The target is a DUF2141 domain-containing protein from Alphaproteobacteria.

Target sequence: MLAGSAAGLAAAAPAYAGDVVITVSDIRSSKGVVRACMTMREDIFPKCIKDATAHRTVVPASGTVEIRFTGVKPGEYAIALLHDENNNGKADRAMGMMPKEGYGFSRDAPVKMAPPKFKDAVMKVGEGSNRVSIKMRYFL

Starting minibinder sequence: SEEDRRAVLRTLREMLSYAKNPEIRRMLQDLIALTEDPGNKDYEDLGRRWEAIFRAIREQPPNPELLGFVARYEAIMAIADN

In silico complex, binder last:
């Protein structure tokens, strides 16, 4: 009918966009949500939530979930996950201090004597499909 | 809740099983006893005691198992919007 409706095809994906599919396993309950945050900023990781430009999403929790980011500019990223059982966006504290939430990092970066550094979690996102597996972990 | 109390006690007892330093052992034992009392609602005091234990773990010669508990706590706090 009007200009711009020719073909009307879905806009072509950017020639250099990546799709990231995160499979999160070992989630101990279906309560609440899994929050995912993916950042390029080494200086704030693992505090990914402080990156206003980070890719973020929230999905309902189950034993395994899939999380997808589309239109991702190729580059180096790290992922931080939170299993937020009461969906309040914060760490809940059992008995005054101890967090009940689950956590996870890209590359299953280990938490040994300190939270992981960006270099421990960093993954390369290229054009097209990028698949990542992360296991959820719990303090309590 | 009772479920929370059991989970916290399980964690404290695991930490105690790794602790060699007498001061850290005493701090853990005290916190276990206070946590075992379901009538103790002084969560601020419990929190201060946890912080003191974590600080003591960092100030002593490295105990990798105990440092792992501190690190996992810190990781969650870093991810969460607290």
């Amino acid at each position: 009918m009007l200009a711009g409706s020719a073909a009307g095809l879905a806009a072509a994906a950017p020639a250099y966009a990546g799709d990231v599919v995160i499979t999160v396993s070992d989630i101990r309950s279906s309560k609440g949500v899994v929050r995912a945050c993916m950042t390029m900023r080494e200086d704030i990781f693992p505090k990914c939530i402080k990156d206003a430009t980070a890719h973020r999403t929230v999905v309902p929790a189950s034993g395994t979930v899939e999380i997808r980011f589309t239109g991702v500019k190729p580059g180096e990223y790290a992922i931080a996950l939170l299993h937020d059982e009461n969906n309040n966006g914060k760490a809940d504290r059992a008995m005054g201090m101890m967090p009940k939430e689950g956590y996870g990092f890209s590359r299953d970066a280990p938490v040994k004597m300190a939270p992981p550094k960006f270099k421990d979690a960093v993954m390369k996102v290229g054009e097209g499909s990028n698949r990542v597996s992360i296991k959820m972990r719990y303090f309590l | 809740s009772e479920e929370d109390r059991r989970a916290v006690l399980r964690t404290l007892r695991e930490m105690l099983s790794y602790a060699k330093n007498p001061e850290i052992r005493r701090m853990l034992q005290d916190l276990i006893a206070l946590t075992e009392d379901p009538g103790n609602k002084d969560y601020e005091d419990l929190g201060r005691r946890w912080e003191a234990i974590f600080r003591a773990i960092r100030e002593q010669p490295p105990n990798p198992e105990l440092l792992g508990f501190v690190a996992r706590y810190e990781a969650i706090m870093a991810i969460a919007d607290n």

Every complex described here is a computed model, and every binding outcome is a prediction rather than a measurement.

## Variant 1

The predicted affinity of the A75->N, A78->S, D81->H variant comes out far behind that of its parent, the starting design. In binder helix 4, A75 nestles against target F105, V111 and P115. Asparagine loses P115, suggesting that a larger, polar group fits this hydrophobic spot poorly, though the other mutations may contribute.

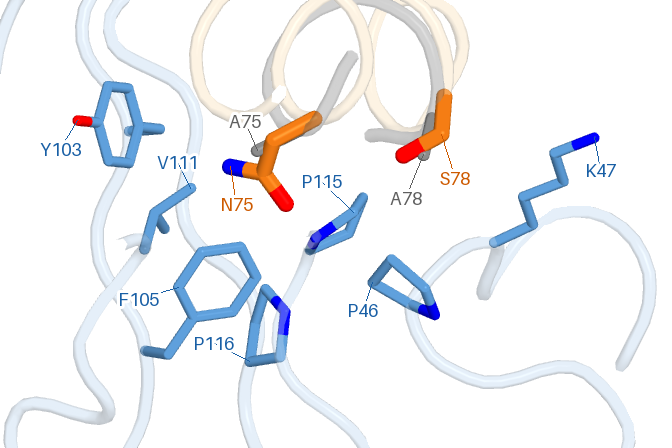
A75->N and A78->S, with old side chains in gray, new ones in orange, and target residues including K47, F105, V111 and P115 in blue. Only one of the repeated predictions is pictured each time, with dashes for its possible hydrogen bonds; the text counts only contacts that most of the models share.

## Variant 2

Versus the parent, R72->E with I76->G is predicted to be a much weaker binder. E72 gains a hydrogen bond to target Y103 and a salt bridge to target R137, but G76 only grazes target P99 and Y103, which isoleucine covered. Lost packing and glycine's poor helix propensity probably outweigh the gains.

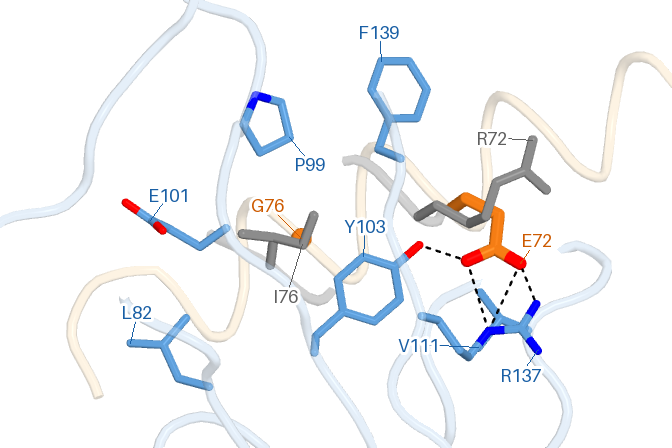
R72->E and I76->G beside target P99, Y103 and R137.

## Variant 3

For T35->V with F69->Y, computed binding shows a gain over the parent. In helix 2, valine replaces threonine's hydroxyl with a methyl and settles against target M95, previously only brushed. Y69 keeps the contact with target F139. Either mutation could be responsible, and both carry forward.

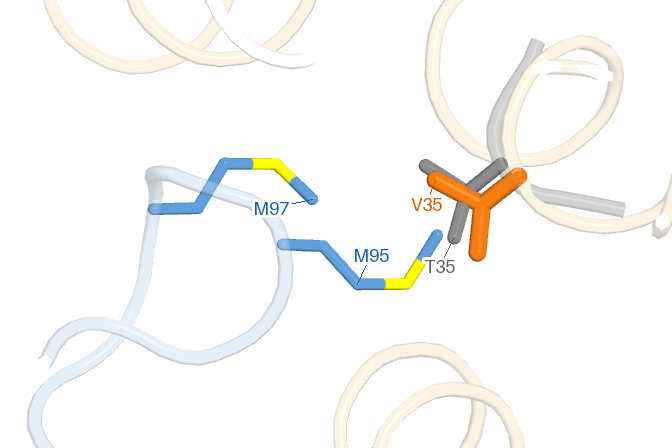
T35->V near target M95 and M97.

## Variant 4

Relative to the new parent, R10->H, L46->V and E51->K weaken the modelled association. In helix 3, the shorter V46 reaches target M97 but no longer M95, while reversing the charge at binder position 51 removes a salt bridge to target R93. Both losses may matter; binder R10 had little contact to lose.

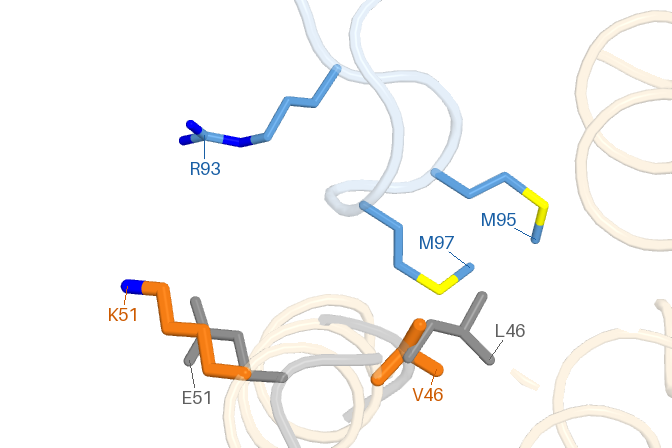
L46->V and E51->K with target R93, M95 and M97.

## Variant 5

With A7->L, R72->L and D81->F, predicted affinity falls behind the parent's. L7 and L72 keep their predecessors' partners, and F81 adds packing against target K90 and A91. Binder Y73 and E74 lose target F139 and P115 respectively, but other contacts form, leaving no clear explanation.

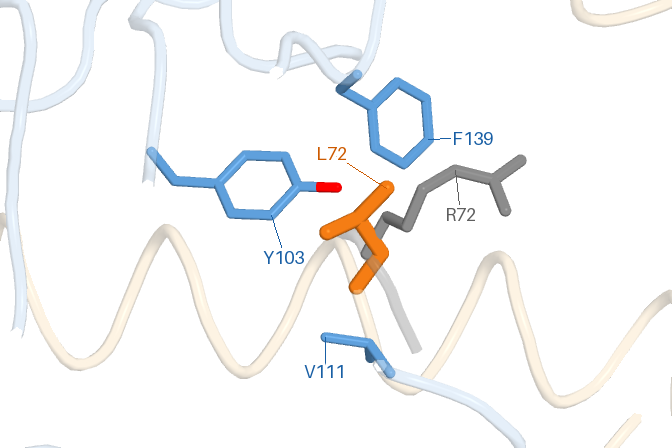
R72->L against target Y103, V111 and F139.

## Variant 6

The Y43->F, L67->I, A71->P variant is expected to bind more weakly than the parent. All three positions retain their partners, and P71 also reaches target V111. The cost may lie in the backbone, since proline lacks the amide hydrogen that would help stabilize helix 4.

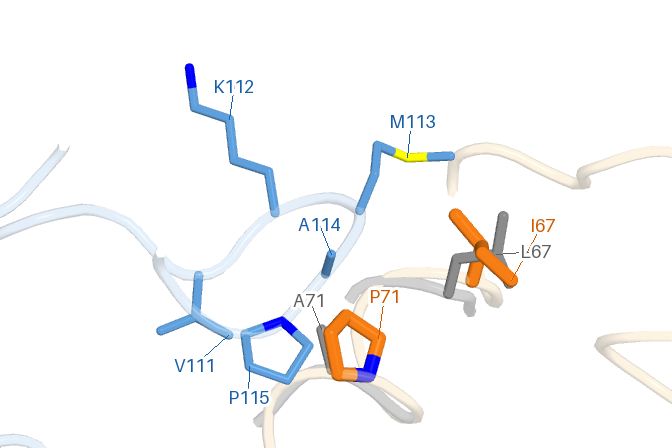
A71->P and L67->I near target V111, M113 and A114.

## Variant 7

For V35->A, G39->E and Y69->K, the binding prediction is parity with the parent. A35 largely withdraws from target M95, loop residue E39 makes no lasting contact, and K69 still lies against target F139, presumably through its methylene groups. Neither the valine nor the aromatic ring seems indispensable in this combination. The parent stays.

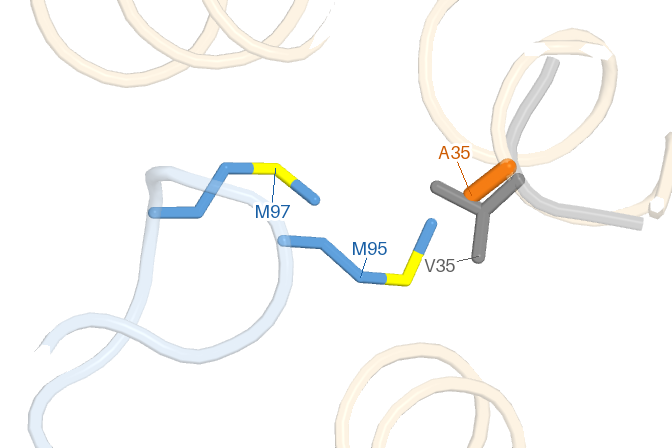
V35->A beside target M95 and M97.

## Variant 8

A7->M and L46->Q together weaken the predicted association relative to the parent. M7 still meets target L140, but Q46 gives up leucine's packing against target M95 and M97, and binder R5 and V8 also lose M95. A polar amide is plausibly a poor partner for these methionines.

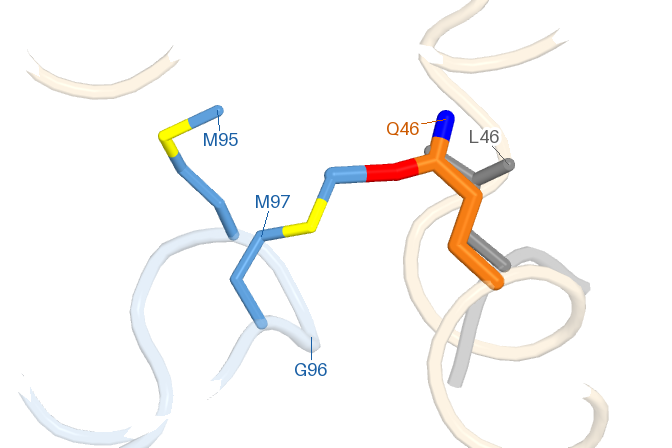
L46->Q near target M95, G96 and M97.

## Variant 9

The computed affinity of the D4->Q, Y43->I, D81->Q variant comes out even with that of the parent, which is retained. In helix 1, Q4 trades a salt bridge with target K100 for a hydrogen bond to the backbone of target M95. I43 preserves tyrosine's contact with that methionine, and Q81 remains peripheral.

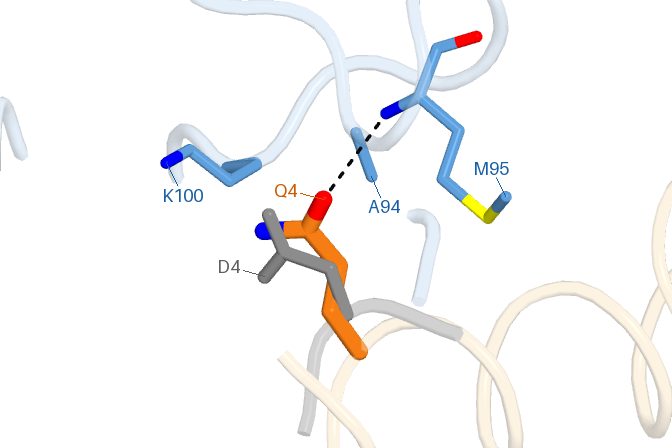
D4->Q with target A94, M95 and K100.

## Variant 10

A71->I with A80->S is predicted to bind about as well as the parent, and neither is kept. I71 spreads along target V111 through P115, while binder A75 loses target F105 and P115. The extra bulk seems to redistribute packing without improving it. S80 still meets target A91.

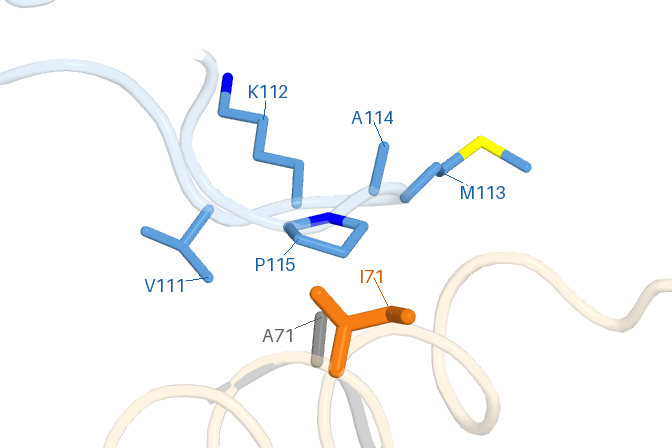
A71->I along target V111 through P115.

## Variant 11

For L67->W, G68->D and D81->Q, modelled binding is level with the parent, which again stays. W67 remains on target M113, while D68 adds a salt bridge to target K112 and a hydrogen bond to the M113 backbone. Such polar contacts may only repay the cost of displacing water.

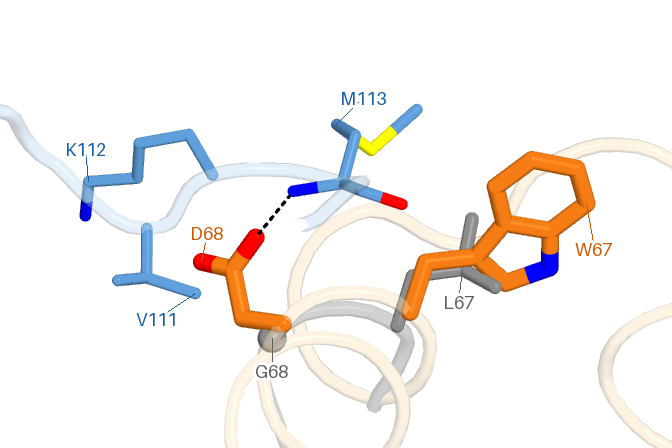
G68->D and L67->W beside target K112 and M113.

## Variant 12

Relative to the parent, A7->V, V8->L and L46->F weaken the computed association. Each larger side chain keeps the same partners: target L140 for V7, and the target's methionine-rich loop for L8 and F46. Crowding is possible, but the contacts do not establish the cause.

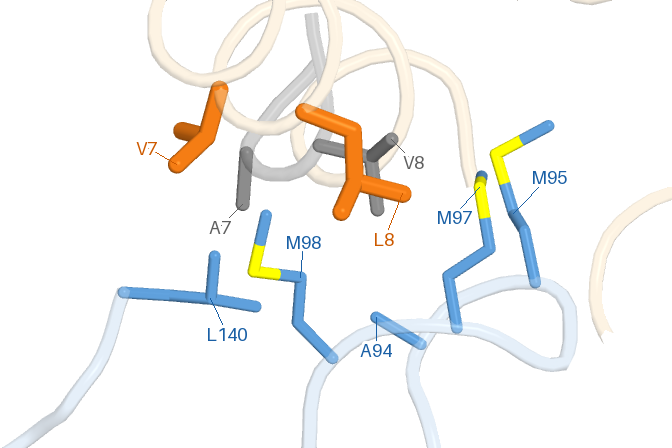
V8->L and A7->V with target M95, M97, M98 and L140.

## Variant 13

The predicted affinity of the K20->R, Y73->V, A80->M variant comes out ahead of the parent's. V73 gives up tyrosine's hydrogen bond to target R93 but keeps target P99 and F139. M80 retains target A91 and extends to E101, while R20 makes no stable contact. A better fit of helix 4 is plausible, though no mutation is isolated. All three carry forward.

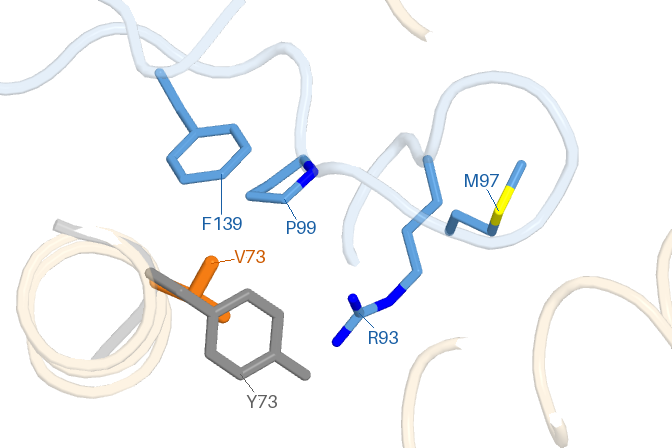
Y73->V among target R93, M97, P99 and F139.

## Variant 14

Versus this new parent, D4->T with A71->D is expected to bind far more weakly. T4 loses the salt bridge to target K100, a loss tolerated in variant 9. D71 loses target A114, and nearby binder L67, R72 and E74 also shed contacts, suggesting that a charge here disturbs helix 4's seating.

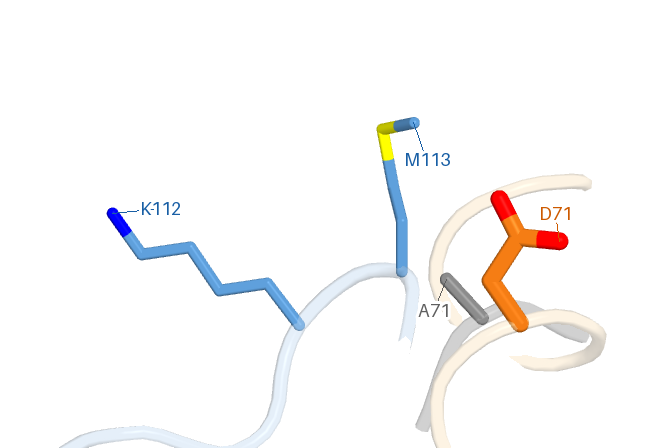
A71->D near target K112 and M113, with the old binder overlaid on the new pose.

## Variant 15

For E23->R, R72->E and I79->L, predicted binding matches the parent, which remains in place. L79 keeps isoleucine's contacts with target P46, L82, Y103 and F105, E72 hydrogen-bonds to target Y103, and R23 is outside the interface. Tolerance of R72->E here points toward I76->G as the likelier problem in variant 2.

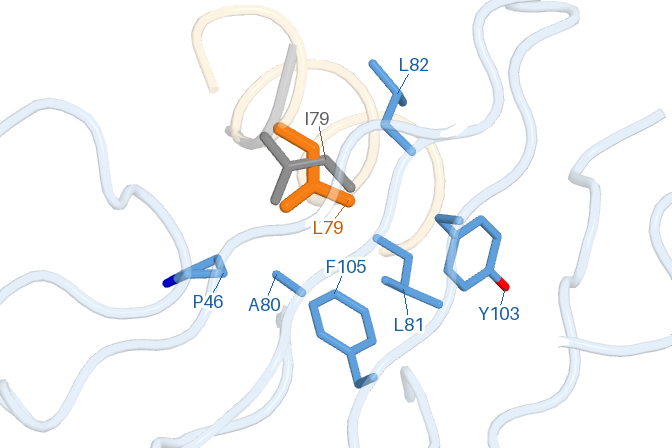
I79->L against target P46, L82, Y103 and F105.

## Variant 16

V35->K and A71->V greatly weaken the modelled association relative to the parent, and the binder sits differently. K35 leaves target M95 and hydrogen-bonds to the backbone of target L140, while V71 scarcely reaches target M113. Since isoleucine was tolerated at 71, a charge beside the methionines is the more likely cause.

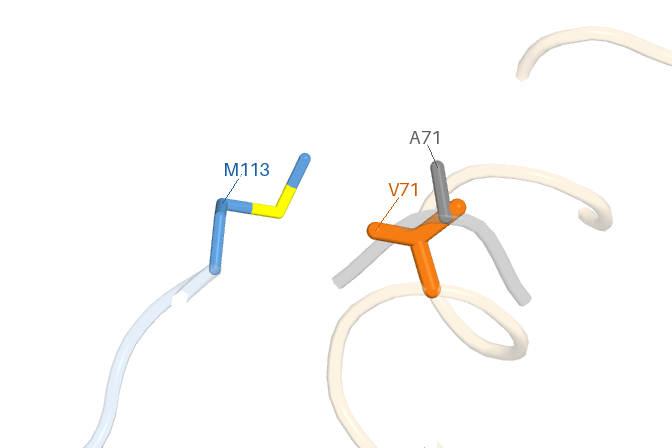
A71->V near target M113, with the old binder overlaid on the new pose.

## Variant 17

With D4->E and A71->E, computed affinity falls far behind the parent's. E4 preserves the salt bridge to target K100. E71 hydrogen-bonds to the backbone of target M113 but loses A114, and binder A75 loses target P115. Together with variant 14, this suggests that position 71 tolerates a carboxylate poorly.

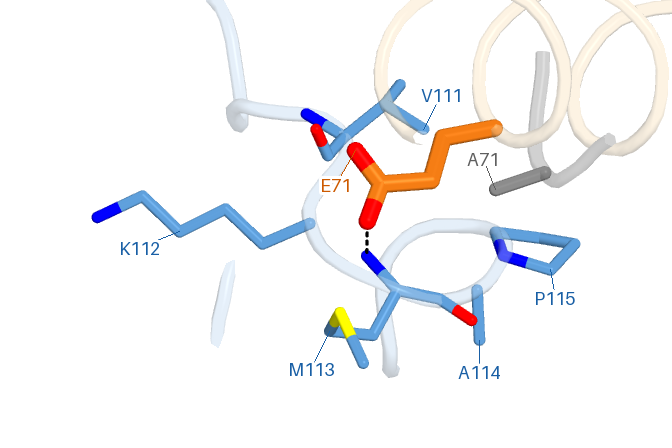
A71->E along target V111 through P115.

## Variant 18

The A7->S, R72->Y, V73->T variant is predicted to be a much weaker binder than the parent. S7 and Y72 retain their partners, but T73 loses target F139. Placing hydroxyls at binder positions 7 and 73, against nonpolar surfaces, may be costly, although the modest contact changes do not explain so large a drop.

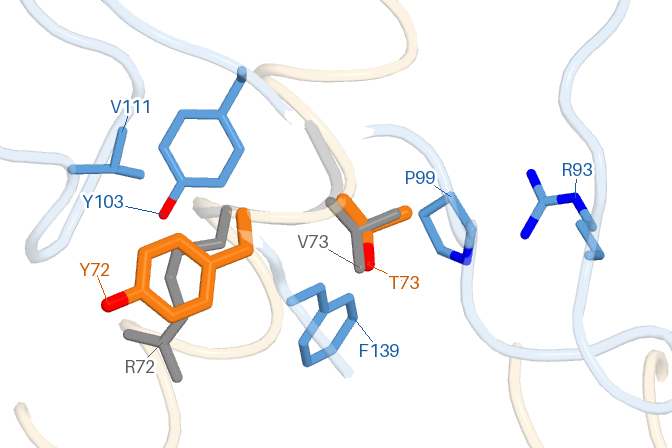
R72->Y and V73->T with target P99, Y103, V111 and F139.

## The final design

The best design is variant 13, which carries K20->R, T35->V, F69->Y, Y73->V and A80->M. It is predicted to bind far better than the starting design, with a confidently modelled interface.

Final sequence: SEEDRRAVLRTLREMLSYARNPEIRRMLQDLIALVEDPGNKDYEDLGRRWEAIFRAIREQPPNPELLGYVARVEAIMAIMDN

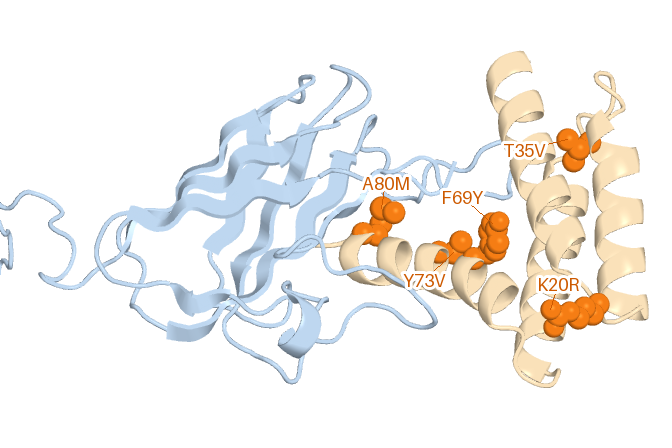
The final complex, with the target pale blue, the binder pale orange and side chains that differ from the start as orange spheres.

The predictions favor a largely hydrophobic interface in two parts. In the first, binder V8, V35, Y43, L46 and W50 gather around target M95, M97 and M98. Nonpolar side chains of about the existing size appear to suit this loop. Every variant replacing binder L46 or A7 fares worse, though always alongside other mutations.

In the second, helix 4 lies across target P99, Y103, F105, F139 and the V111 to P115 loop. Here the models favor alanine at binder 71 and 75 (with isoleucine tolerated at 71), isoleucine at 76, isoleucine or leucine at 79, and valine at 73 paired with methionine at 80.

Allowing that the mutations come in groups, the predictions argue against acids or proline at binder 71, glycine at 76, lysine at 35, and polar replacements for L46, V73 or A75. Added salt bridges and hydrogen bonds appear to be no substitute for well-fitted nonpolar packing.